# Side-chain changes in a minibinder against a DUF3850 protein

The target was a DUF3850 domain-containing protein from Flavobacteriales.

Target sequence: MKVHRLKLQQPYFEDVFYNRKEFEVRKNDRDYQVGDRLVLFEDPTENTLHKYVMKDIKYILEGGQFGIEPGYVVLGLKEIPNAGNLIDAINEMRLQENINITENRKIITKNNNNFTL

Starting binder sequence: MTSKEVIKRYDYLVKVADKNQKLLKALKKAGRYDEYEKKRKEFRKDNREQMVALSMEAIKVLEEMRKNQ

Structure prediction before any mutation:
Amino acid sequence: MKVHRLKLQQPYFEDVFYNRKEFEVRKNDRDYQVGDRLVLFEDPTENTLHKYVMKDIKYILEGGQFGIEPGYVVLGLKEIPNAGNLIDAINEMRLQENINITENRKIITKNNNNFTL
Amino acid sequence: MTSKEVIKRYDYLVKVADKNQKLLKALKKAGRYDEYEKKRKEFRKDNREQMVALSMEAIKVLEEMRKNQ
């Protein structure tokens, strides 16, 4: 699995981020393969904290057909099941940590009540 | 890495990015455009590398948590 780092301008970045746009059209200047990963960075932006989204390549349509210029590719994208961006991954981890804390508190409280009996 | 370590590392990177953004705004307001561009390139590169690396770890951690459910 190779990781390709690409810049993506608005509004297309937001469209890919929210899964409205499920493809990328790029110059075939890299060795894109099905199963490779894209890291798409929002650029331009004034922020130093980069927004990005990760997608996996599930399909490749080579240019020179269907009105697509030779030397380009259309990359069919799929979501990464756990998290395609760090914010979503962090939010999921925080949620799981809170669930675990709550369940442990319930277990401790139940055991203390049993001991008082 | 554990989920708690990933969360802590993320929070640190956000704090660093906020500090760096404030520095860049100050440089631009002071008219120090050459230093602004040099620091901006440096800060963006460092943030990209660290955020992507942390994201790869975060995916592994989430997959491990799901296997243990």
């Amino acid at each position: 699995m190779k990781v390709h780092r690409l810049k993506l301008q608005q509004p297309y970045f937001e469209d890919v981020f929210y899964n409205r746009k499920e493809f990328e059209v790029r110059k075939n200047d890299r060795d894109y393969q099905v199963g490779d990963r894209l890291v798409l960075f929002e650029d331009p932006t004034e922020n130093t904290l980069h927004k990005y989204v990760m997608k996996d390549i599930k399909y490749i349509l080579e240019g020179g057909q269907f009105g697509i210029e030779p030397g380009y590719v259309v990359l069919g994208l799929k979501e990464i099941p756990n998290a395609g961006n760090l914010i979503d991954a962090i939010n999921e981890m925080r949620l799981q940590e809170n669930i675990n804390i709550t369940e442990n508190r319930k277990i401790i409280t139940k055991n203390n009540n049993n001991f008082t009996l | 890495m554990t989920s708690k370590e990933v969360i802590k590392r993320y929070d640190y990177l956000v704090k660093v990015a906020d500090k760096n953004q404030k520095l860049l705004k100050a440089l631009k307001k002071a008219g120090r455009y050459d230093e602004y561009e040099k620091k901006r390139k440096e800060f963006r590169k460092d943030n990209r590398e660290q955020m992507v690396a942390l994201s790869m770890e975060a995916i592994k951690v989430l997959e491990e948590m799901r296997k243990n459910q």

All structures, and every gain, loss or tie described here, were computed rather than measured.

## The binder's termini and helical faces

Round 1 made Q69N at the binder's C-terminus, where glutamine grazed target Q96. The variant was level by the score with its parent, the best design so far, and was not kept. Asparagine found no steady partner, suggesting that this position contributed little.

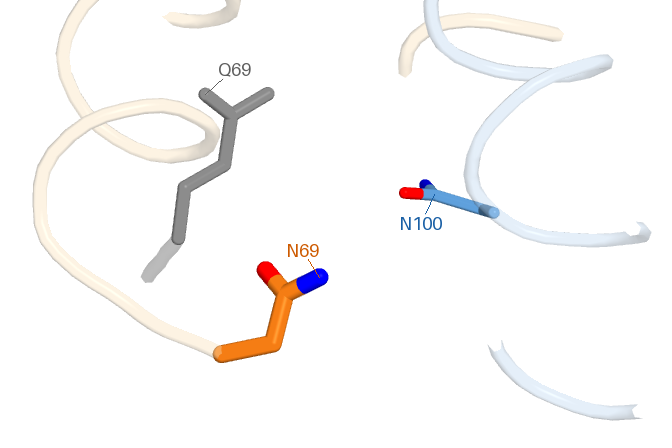
Q69N near target N100, with the old binder laid onto the new pose (old side chain gray, new orange, target blue). Throughout, dashed lines are the polar contacts of just the one model drawn; the text counts only contacts that most of the models share.

Round 2 tested S3A+S55E. In binder helix 1, S3 touched target M93 and hydrogen-bonded to E97; in helix 2, S55 hydrogen-bonded to target Y52. The pair was superior by the score and became the parent. A3 rested against target M93 and E97, while E55 kept the Y52 bond, reached M54 and L86, and bonded to the G84 backbone. Glutamate's longer reach may have helped, although neither change was tested alone.

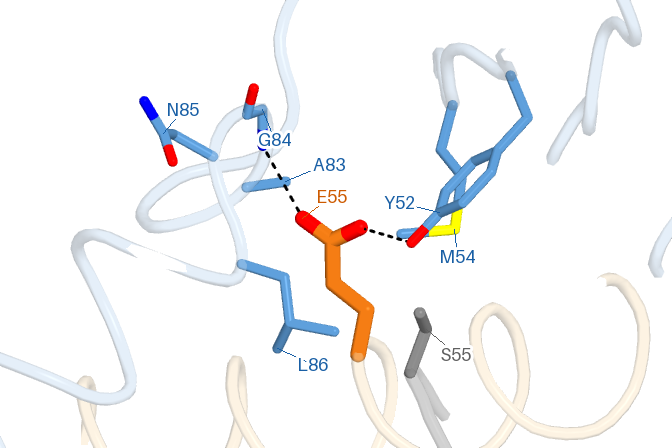
S55E with target Y52, M54, G84 and L86.

Round 3 introduced I7R+E49D. Binder I7 lay against target M93 and R94, and E49 formed a salt bridge with target R5. By the score, the result was far inferior. Arginine brought its positive charge close to target R94, and the shorter aspartate scarcely reached R5, so either repulsion or the lost bridge could have been responsible.

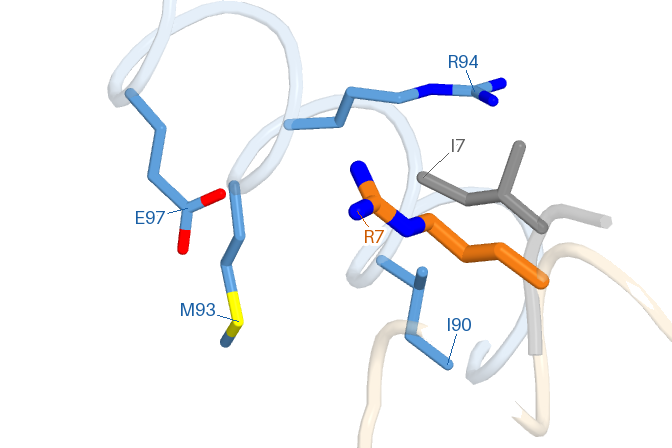
I7R with target I90, M93, R94 and E97.

In round 4, A58L replaced a helix 2 alanine that only brushed target L86 and M93. It proved inferior by the score. Leucine engaged both residues and target A89, but binder E55 lost contact with L86. The added bulk may have disturbed the surrounding fit.

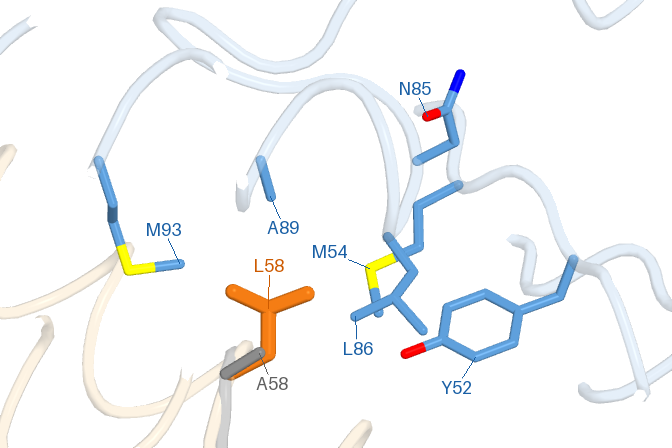
A58L with target L86, A89 and M93, the old binder laid onto the new pose.

Round 5 made K4M, at a lysine leaning on target E97. The score was essentially unchanged, and the parent stayed. Methionine touched the same residue, implying that the positive charge mattered little.

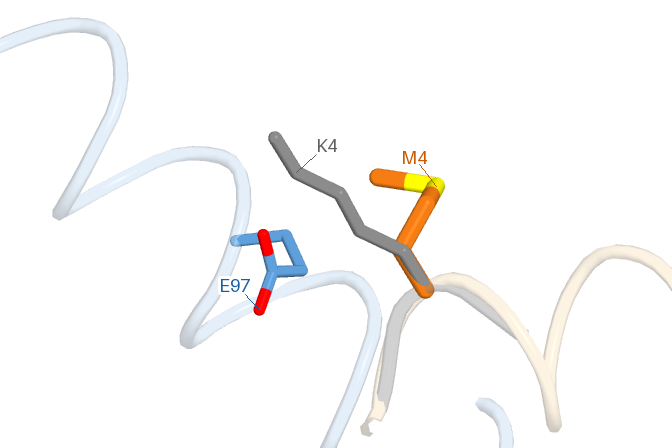
K4M beside target E97.

## Contacts along the target helix

Round 6 combined L54F+L62F. Binder L54 grazed target L86, whereas L62 nestled among N82, A89, E92 and M93. The variant was far inferior by the score. It could not be placed reliably on the target, so crowding by the aromatic rings was only a possible explanation.

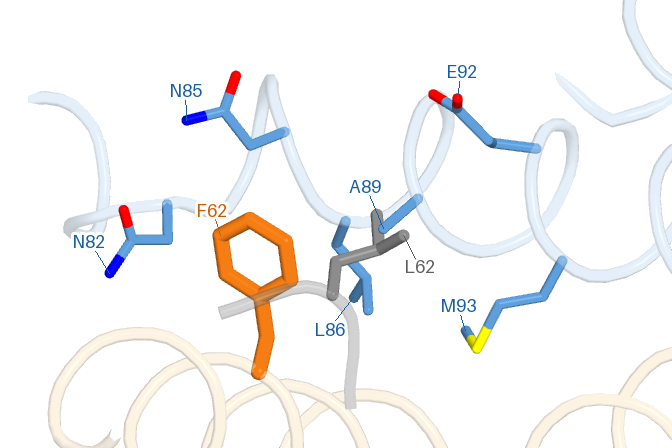
L62F with target N82, A89, E92 and M93.

In round 7, E63I replaced a glutamate in marginal contact with target loop residue N82. This change was far inferior by the score. No dependable binding arrangement was predicted, and the sparse original contact did not explain the loss.

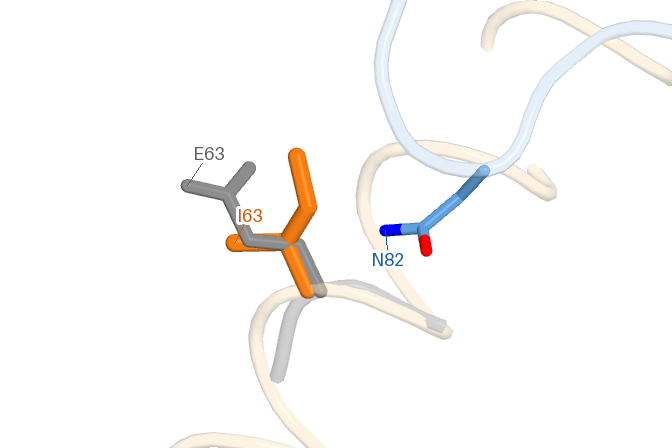
E63I near target N82, with the variant laid onto the parent's pose.

Round 8 tested Y10R+L62I, replacing a tyrosine that covered target L86 and I90 and the leucine beside N82, A89, E92 and M93. The pair emerged far inferior by the score. R10 lost target L86 and approached the positive R94, while I62 lost E92. Reduced packing and charge repulsion were both plausible causes.

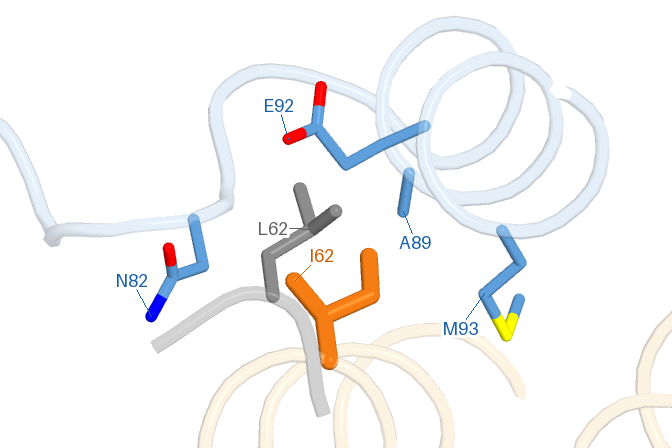
L62I with target N82, A89, E92 and M93.

Round 9 paired I7V+A58V, at the isoleucine against target M93 and R94 and the alanine near L86 and M93. By the score, it was inferior. V7 added target I90 and V58 touched M93, but the binder shifted, and its V52 left target V39 and F41. A branched side chain at 58 may have altered the seating, though I7V could also have contributed.

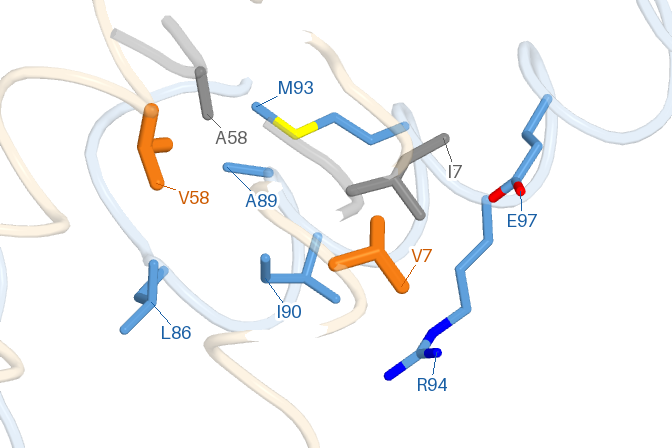
I7V+A58V with target L86, I90, M93 and R94.

Round 10 made A58I+R66K, changing the same alanine and an arginine that hydrogen-bonded to target N82 and formed a salt bridge with E92. The outcome was inferior by the score. The binder shifted, with I58 against target M93, while K66 lost both of arginine's links and sat near the like-charged target R37. All three variants enlarging position 58 had thus fared worse, consistent with limited room, although only leucine was tested alone.

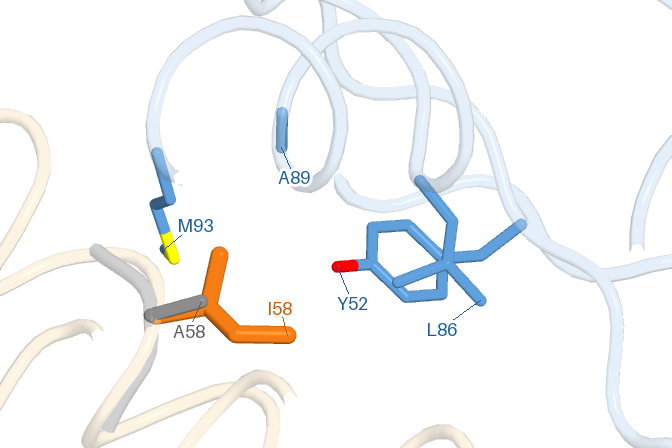
A58I with target L86, A89 and M93, the old binder laid onto the new pose.

## Hydrophobic contacts on the strands and helix

Round 11 introduced V52M+V61K. Binder V52 sat against target V39, F41 and Y52, and V61 against M93. The combination was far inferior by the score. K61 still met target M93, but M52 left its hydrophobic patch and merely skimmed R5, and binder E55 lost its bond to target G84. The patch may have suited a compact side chain, though lysine's charge could also have been costly.

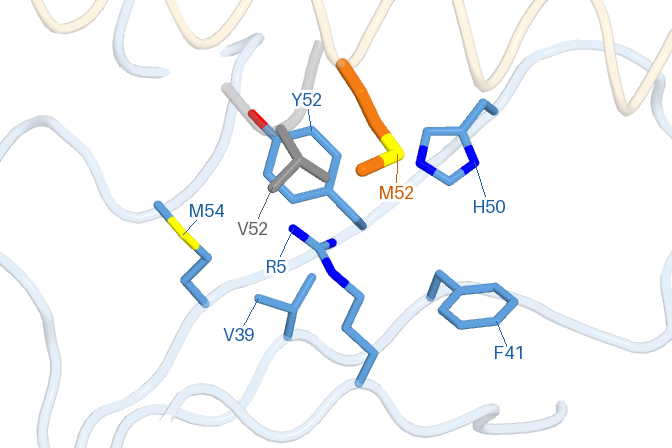
V52M with target R5, V39, F41 and Y52.

In round 12, V6I enlarged a helix 1 valine touching target M93. Variant and parent were comparable by the score, and the parent was retained. Isoleucine kept that contact, its extra carbon apparently tolerated without benefit.

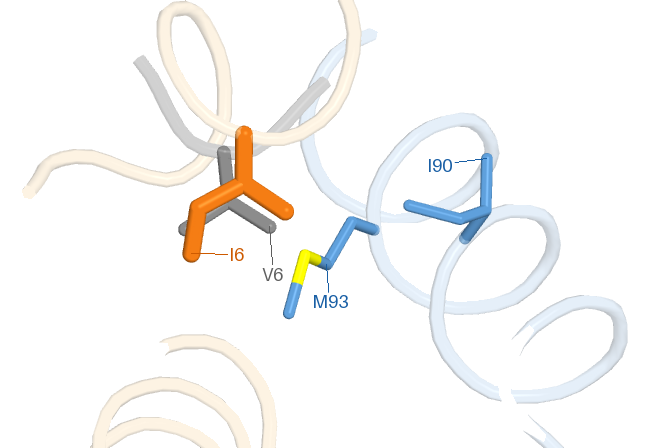
V6I with target I90 and M93.

Round 13 made M51L, at a helix 2 methionine resting on target Y52. The variant was far superior by the score and became the parent. Leucine touched the same tyrosine, so its own contacts did not explain the gain. Nearby, binder R44 left target H50 and gained a salt bridge to E42 and a hydrogen bond to T45, while binder R48 reached target K51. The less flexible leucine may have settled the helix in a position favoring these links.

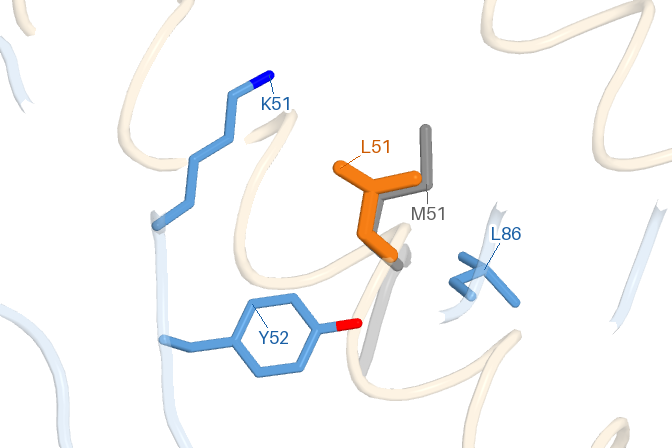
M51L with target K51, Y52 and L86.

## Polar contacts around the target loops

Round 14 tested E55Y, replacing the glutamate that bonded to target Y52 and G84 and lay against M54 and L86. By the score, tyrosine was far inferior. It touched more of the target and bonded to the backbone at M54, A83, G84 and N85, but the binder moved and its R44 lost target E42 and T45. Accommodating the ring probably came at the expense of those distant contacts.

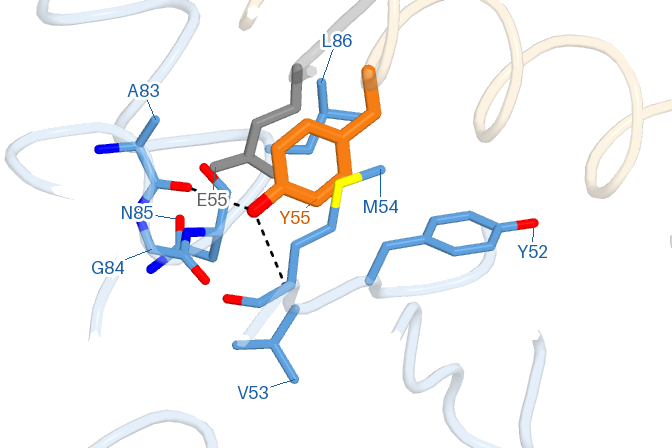
E55Y with target Y52, M54, A83, G84 and N85.

Round 15 combined I7L+R48E. Binder I7 contacted target M93 and R94; R48 lay along target F41 and K51 and bonded to the E42 backbone. The pair was far inferior by the score. L7 added target I90 and E97, E48 turned to bond with H50, and binder R44 exchanged target E42 and T45 for T48 and H50. Reversing the charge near E42 may have upset this network, although the change was not isolated.

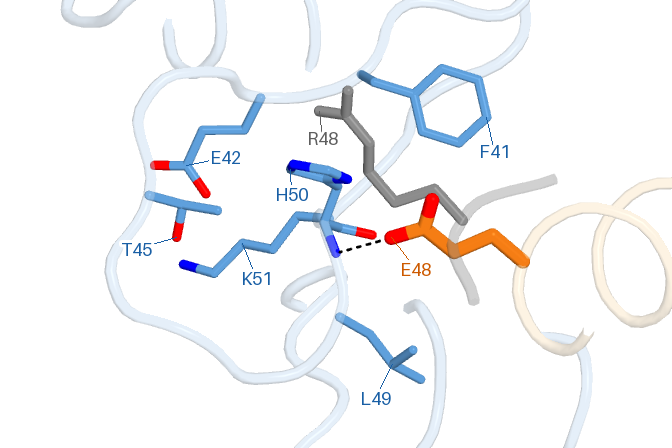
R48E with target F41, E42, T45, H50 and K51.

Round 16 made R48E+V61A, replacing that arginine together with the valine on target M93. This variant, too, was far inferior by the score. A61 retained its contact, E48 again bonded to target H50, and binder R44 again lost target E42 and T45. The recurrence pointed toward R48E without excluding effects of its partners.

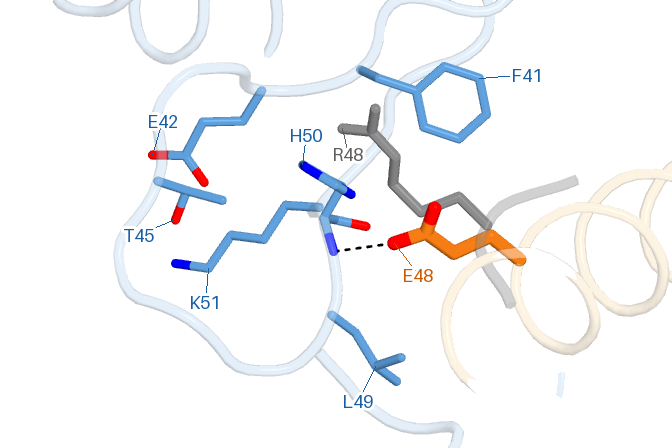
R48E, from R48E+V61A, with target F41, E42, T45 and H50.

## The interface as a whole

The best design came from round 13, carried S3A+M51L+S55E and was far superior to the start by the score, with a confidently predicted interface.

Final binder sequence: MTAKEVIKRYDYLVKVADKNQKLLKALKKAGRYDEYEKKRKEFRKDNREQLVALEMEAIKVLEEMRKNQ

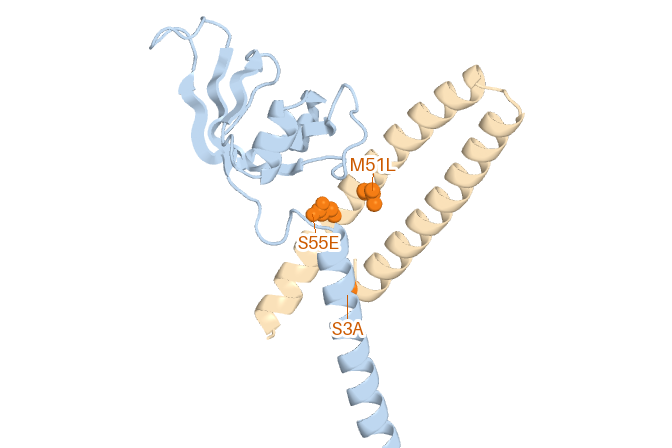
The final complex, with the target pale blue, the binder pale orange and the side chains of S3A+M51L+S55E as orange spheres.

The predictions favored a binder spanning two hydrophobic surfaces. Binder V6, I7, Y10, V61 and L62 covered the target helix around L86, I90 and M93, while leucine at 51 and a compact valine at 52 met the patch formed by target V39, F41 and Y52. Alanine was preferred at binder position 58. The favored polar contacts joined binder R44 and R48 to the target E42 region, E49 to target R5, E55 to target Y52 and G84, and R66 to target N82 and E92. Binder positions 4, 6 and 69 tolerated the changes tried.

The predictions disfavored extra bulk at binder position 58, tyrosine at 55 and isoleucine at 63, along with variants that placed positive charge beside target R94, put glutamate at binder position 48 or replaced L62. Additional local contacts were not favored when they came with the loss of established ones elsewhere.